Scientist: The binder covers a largely hydrophobic, helical face of SS18 like 2 from Strigidae, possibly one domain of the protein.

The target is: MLKTKSGHLCLYMYMKLLEENDQLIRCIVEYQSKGRATDCVQYQHILHRNLIYLATIADATPPSSQKTVD

The starting 92-residue minibinder is: MSKEIEKLIKKGIKRLIILKPYFKEIKKKKKKKKKKKKEKEEEEEILEIIELAIKVADKIGEKLAKETGSPEAAEVFIKLLRQALLLLKILN

Here is the predicted structure of the unmutated complex.
């Protein structure tokens, strides 16, 4: 198990949410191209909330220390 | 920082500079009509999602330009831009 702290934890969360967003966007694009937009409304809501969260993290500059081993 | 990562960041920043005014024009065209339909609601949500993605990418890109860039931060930046571009294609 890898131990990472500080700024890497924030980046880890960004990466996890972006991975989820990739899957959500692929589904939305596919349904929209087939004229099934109503079938992906839930995916749109989840994607929207994920982006609100990402924007909140980006606006709140973390006061965390940046020093990690390397 | 490595040359490859620096190249990706510069490419991403160039894309962001072009993307912002392009998105503004698309928003303007979509808001031009007075529509009160379900289609407008879904469209507005997608527009908001794209706006948020650009906002986050802008903030991360600004930090990468001024501070030490990490490979992970550069990857986040590029992925956000890709997601924004994909969503823009949905709007046609």
């Amino acid at each position: 198990m890898l131990k990472t702290k500080s700024g890497h934890l924030c980046l880890y969360m960004y990466m996890k949410l972006l991975e989820e967003n990739d899957q959500l966007i692929r589904c939305i694009v596919e349904y929209q191209s087939k004229g099934r937009a109503t079938d992906c409304v839930q995916y749109q809501h989840i994607l929207h909330r994920n982006l609100i969260y990402l924007a909140t993290i980006a606006d709140a500059t973390p006061p965390s220390s940046q020093k990690t081993v390397d | 920082m490595s040359k490859e990562i620096e190249k990706l960041i510069k490419k991403g920043i160039k894309r962001l500079i072009i993307l912002k005014p392009y998105f503004k024009e698309i928003k303007k065209k979509k808001k031009k009509k007075k529509k009160k339909k379900k289609e407008k609601e879904e469209e507005e949500e997608i527009l908001e999602i794209i706006e948020l993605a650009i906002k986050v990418a802008d903030k991360i890109g600004e930090k990468l330009a001024k501070e030490t860039g990490s490979p992970e931060a550069a990857e986040v930046f590029i992925k956000l831009l890709r997601q924004a571009l994909l969503l823009l294609k949905i709007l046609n």

Colleague: All structures and outcomes here are computational predictions, not assay results. Mutations are always in the binder, whose second and third helices form the interface, and the residues they touch belong to the target. Each trial builds on the incumbent, the best design so far.

Scientist: The first trial combines I17K, E42F and E45L. I17 has no steady contact, E42 grazes the Q44 region, and E45 hydrogen-bonds to Q44, H45 and H48. Is this likely to make the binder stickier?

Colleague: Yes, likely stickier, so all three carry forward. F42 packs against I28, A37 and Q44, plausibly burying greasy surface that glutamate suits poorly. L45 keeps the packing without the hydrogen bonds.

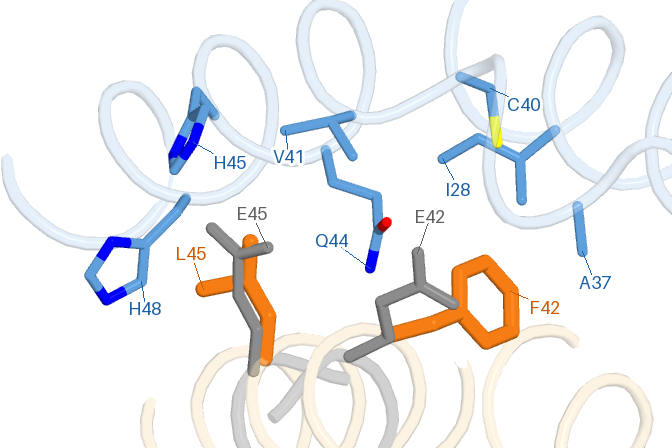
E45L and E42F near target I28, A37, Q44 and H48, with old side chains gray, new ones orange and target residues blue. These views use one predicted model apiece and draw its polar contacts as dashes; the text follows the consensus of the predictions, so the two can differ.

Scientist: Next are L45E, E48L and K63N. L45 lies against Q44, H45 and H48, E48 brushes H48, and K63 bonds to T61's backbone. Should I expect binding to change?

Colleague: Expect it to stay about intact; the incumbent remains. E45 regains hydrogen bonds to the histidines, L48 rests on H48, and N63 scarcely reaches T61. Gains and losses may cancel.

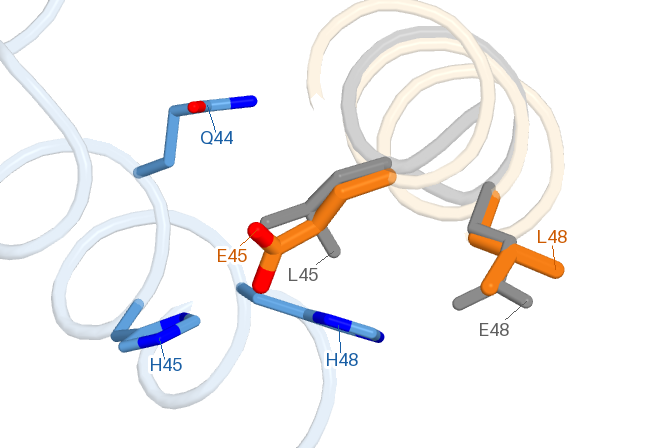
L45E and E48L beside target Q44, H45 and H48.

Scientist: Do K38Q, E48N, A73P and I90R enhance binding? K38 contacts T38, E48 and A73 graze H48 and L11, and I90 sits on V29 and Q32.

Colleague: No, predicted binding falls sharply, with no reliable pose. Proline may disrupt the third helix, and arginine may suit hydrophobic V29 poorly.

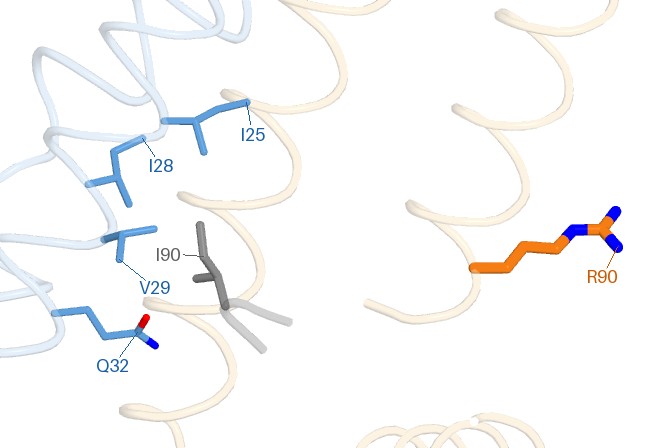
I90R, laid onto the incumbent's pose, near target V29 and Q32.

Scientist: Are E48L, A53G, E72Y and R82Y likely to make it stickier? E48 and A53 skim H48 and L51, E72 contacts L11, and R82 has no stable partner.

Colleague: No, likely far less sticky, and its placement is uncertain. E48L was tolerated earlier, so suspicion falls on the others, perhaps helix-weakening glycine.

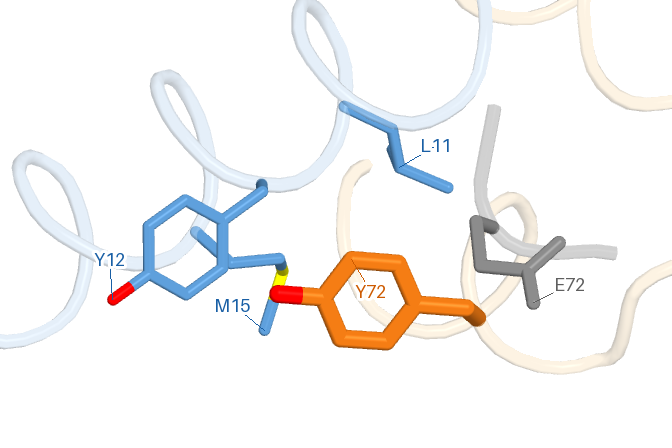
E72Y near target L11, Y12 and M15.

Scientist: Should I expect A53Y, K55Y, K63R and K79R to change binding? A53 grazes L51, K55 has no steady contact, K63 bonds to T61, and K79 rests on L18.

Colleague: Yes, for the better in the prediction, making this the incumbent. Y53 packs against L51 and hydrogen-bonds to N21, while Y55 covers target A55 and bonds to D59. R63 lies on T61 and P63, and R79 forms a salt bridge with E19. The tyrosines may help by pairing broad rings with polar tips.

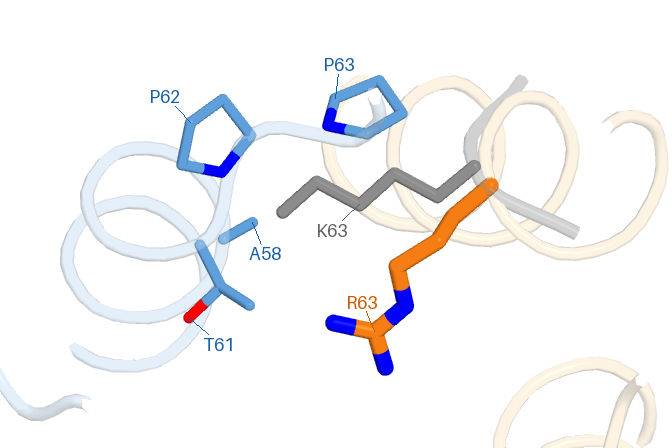
K63R beside target T61, P62 and P63.

Scientist: Do L45Q, E48Y, Q83D and L87Q enhance binding? L45 contacts Q44 and H48, E48 brushes H48, Q83 meets L18, N21 and I25, and L87 meets I25 and L47.

Colleague: No, modelled binding drops steeply, without a dependable pose. Making position 87 polar probably weakens a hydrophobic contact, though it isn't tested alone.

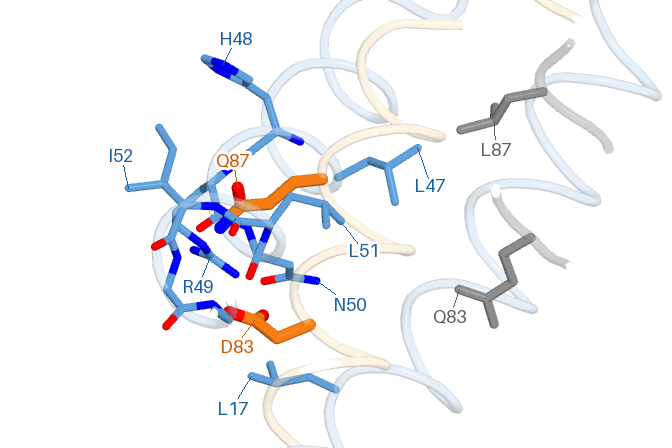
Q83D and L87Q, laid onto the incumbent's pose, with target L17, L47 and L51.

Scientist: Are K38A, Y53E, R63F and L87E likely to make it stickier? The old residues touch, respectively, T38; N21 and L51; T61 and P63; and I25 and L47.

Colleague: No, likely much less sticky, with no convincing arrangement. Burying glutamates against hydrophobic L51 and L47 would plausibly be costly.

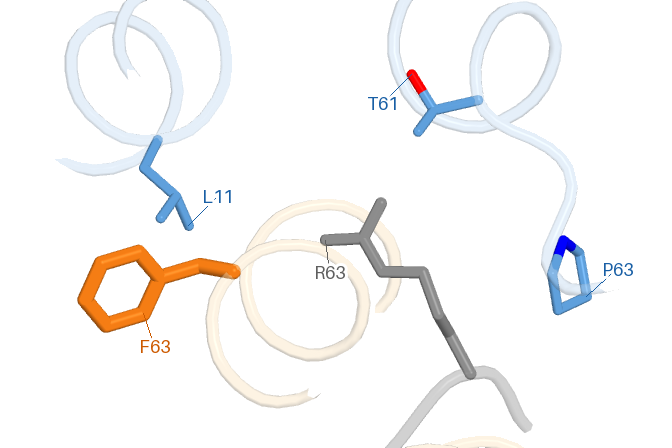
R63F, laid onto the incumbent's pose, with target L11, T61 and P63.

Scientist: Should I expect K38V, L52Y, K66P and L87Y to change binding? K38 touches T38, L52 touches L51, K66 has no steady partner, and L87 touches I25 and L47.

Colleague: Yes, a change for the worse is predicted. Both tyrosines reach further, Y52 to H48, I52 and A55, and Y87 to I28 and Q44. But V38 releases T38, and binder F42 loses I28. Crowding or the helical proline may be responsible.

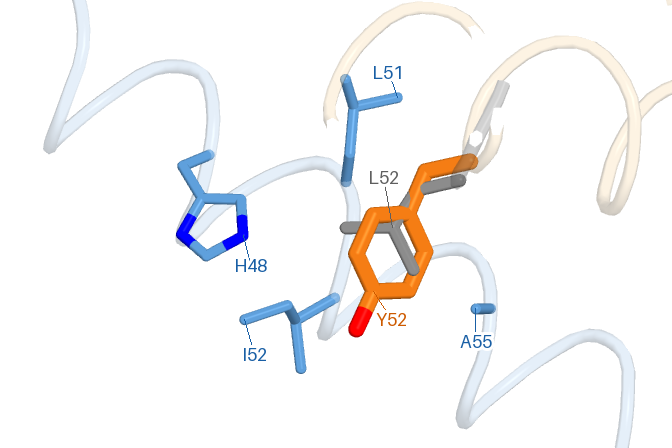
L52Y against target H48, L51, I52 and A55.

Scientist: Do E48H, E62K, Q83M and L87R enhance binding? E48 skims H48, E62 has no lasting contact, and Q83 and L87 share I25.

Colleague: No, computed binding is greatly reduced, and no trustworthy pose emerges. Position 87 may tolerate neither sign of charge.

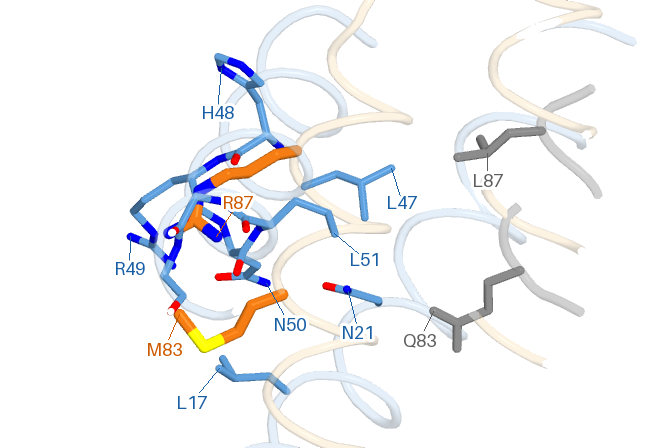
L87R and Q83M, laid onto the incumbent's pose, with target N21, L47 and L51.

Scientist: Are M1S, Y22Q, K35S and E39R likely to make it stickier? None of the old residues steadily touches the target.

Colleague: Yes, likely stickier, and all four join the incumbent. R39 hydrogen-bonds to Q32, and binder F42 adds C40. Arginine's reach may secure this edge, but the other mutations could contribute indirectly.

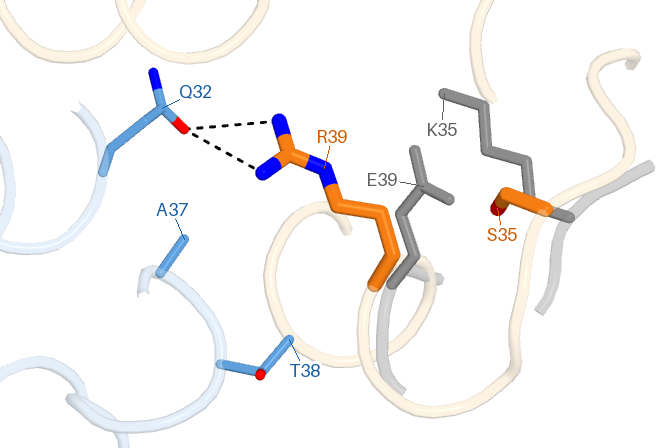
E39R and K35S near target Q32, A37 and T38.

Scientist: Should I expect F42Y, V76I, L86Y and I90Y to change binding? F42 contacts I28, A37, C40 and Q44; V76 contacts Y14, M15 and L18; L86 contacts I25; and I90 contacts V29 and Q32.

Colleague: Expect a change for the worse. I76 adds L11 and Y86 adds V29, but Y42 gives up I28 and C40. It bonds to Q32, which binder R39 releases, and binder L87 loses L47. The extra bulk may disturb the fit.

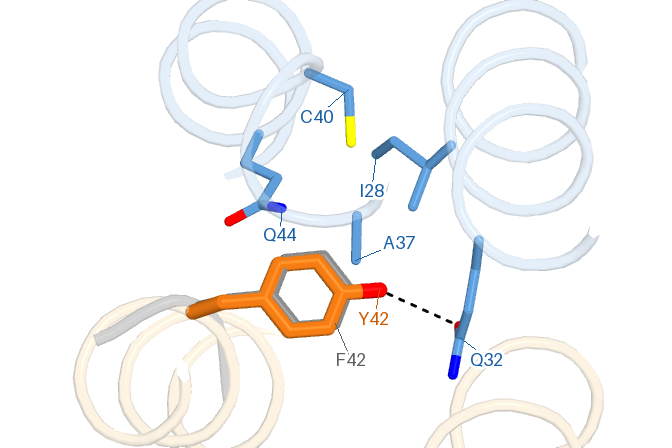
F42Y among target I28, Q32, A37, C40 and Q44.

Scientist: Do F42E, Y53V and R63K enhance binding? F42 occupies the I28 patch, Y53 meets N21 and L51, and R63 bonds to T61.

Colleague: No, they reduce predicted binding. E42 touches only V41, while V53 and K63 keep packing but lose their hydrogen bonds. Vacating the I28 patch probably contributes.

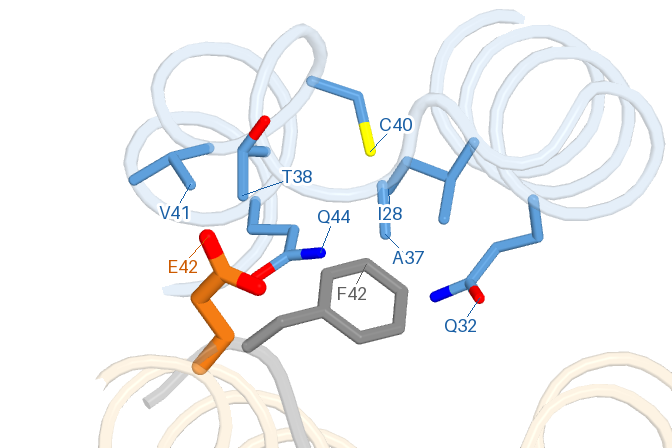
F42E near target I28, V41 and Q44.

Scientist: Are E48P, Y55N and K59E likely to make it stickier? E48 brushes H48, Y55 meets A55 and D59, and K59 rests on A58 and pairs with D59.

Colleague: No, likely less sticky. P48 and N55 make no steady contact, and E59 sits near the like-charged target D59. Repulsion, lost packing and proline's helix distortion could each matter.

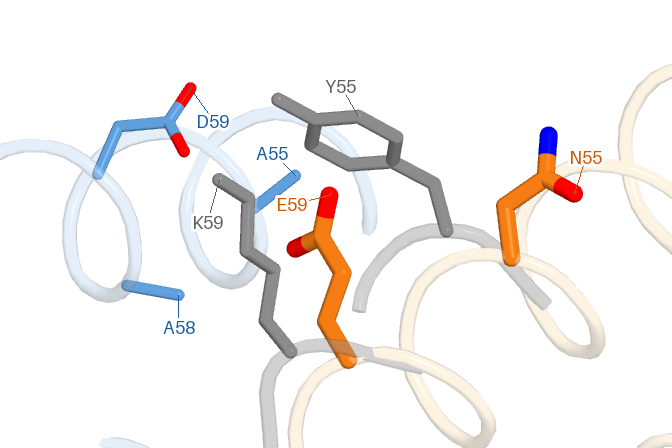
K59E and Y55N near target A55, A58 and D59.

Scientist: Should I expect F42I, Y55A, L80K and Q83M to change binding? F42 covers the I28 patch, Y55 meets A55 and D59, L80 lies on L18, and Q83 bonds to D22 and L18's backbone.

Colleague: Expect it to be far worse, with the pose unresolved. Removing aromatic rings while putting charge against L18 may undermine the whole face.

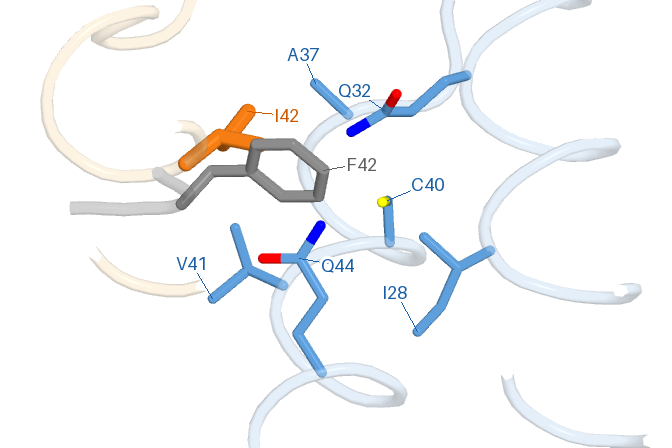
F42I near target I28, A37, C40 and Q44.

Scientist: Do K59F, E75M and Q83G enhance binding? K59 pairs with D59, E75 touches M15, and Q83 bonds to L18 and D22.

Colleague: No, predicted binding is essentially unaltered, so the incumbent stays. F59 packs against A58 and T61, M75 loses contact, and G83 just grazes I25. The lost polar bonds seem dispensable here, perhaps offset by new packing.

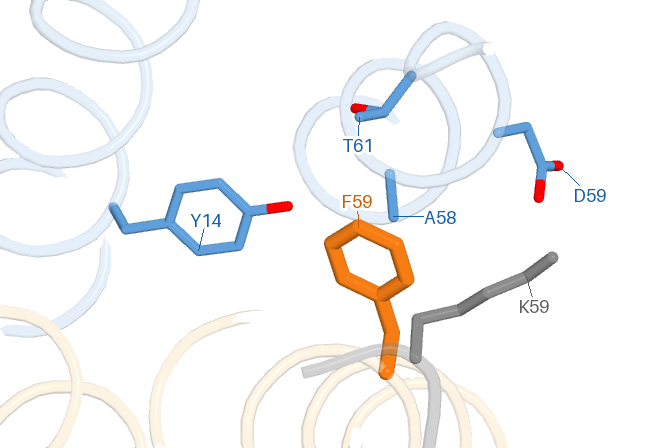
K59F near target A58, D59 and T61.

Scientist: Are K38M, L45Y and R79M likely to make it stickier? K38 touches T38, L45 touches Q44 and H48, and R79 touches L18.

Colleague: No, likely less sticky. M38 keeps T38, Y45 hydrogen-bonds to H45 and H48, and M79 adds E19, though binder V76 loses L18. These contacts don't clearly explain the decline.

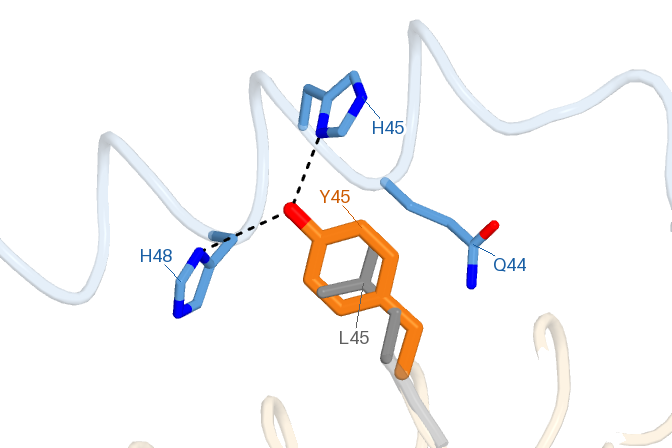
L45Y beside target Q44, H45 and H48.

Scientist: Which design is best overall?

Colleague: The one from the tenth trial, which also carries the mutations of the first and fifth. It is predicted to bind far better than the start, with a confidently modelled interface.

Its sequence is: SSKEIEKLIKKGIKRLKILKPQFKEIKKKKKKKKSKKKRKEFEELILEIIELYIYVADKIGERLAKETGSPEAAEVFIRLLRQALLLLKILN

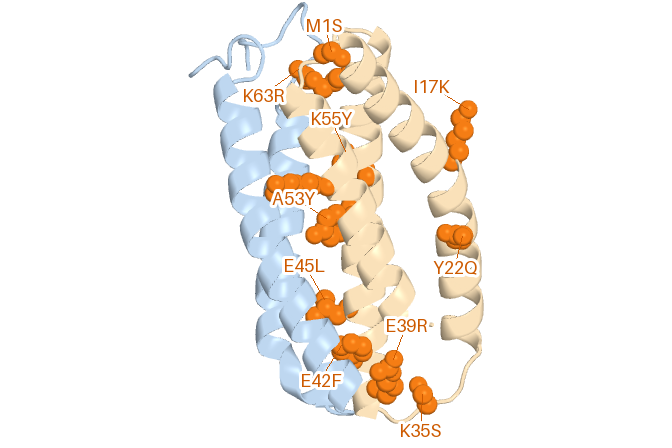
The final complex, with the target pale blue, the binder pale orange and side chains differing from the start as orange spheres.

Scientist: What does this target want from a binder?

Colleague: Mutations came in groups, so individual credit is inferred. The predictions favor a hydrophobic middle: binder I49, L52 and V56 along target L47 to A55, V76 and L80 on L18, and L86, L87 and I90 along I25 and V29. They favor phenylalanine at binder position 42 for the I28 patch, tyrosines at 53 and 55 reaching N21 and D59, and arginines at 39 and 63 bonding to Q32 and T61. Binder positions 45, 59 and 83 appear more flexible. They disfavor polar or charged replacements at binder positions 80 and 87, an acid facing target D59, prolines within helices, and extra bulk that costs existing packing.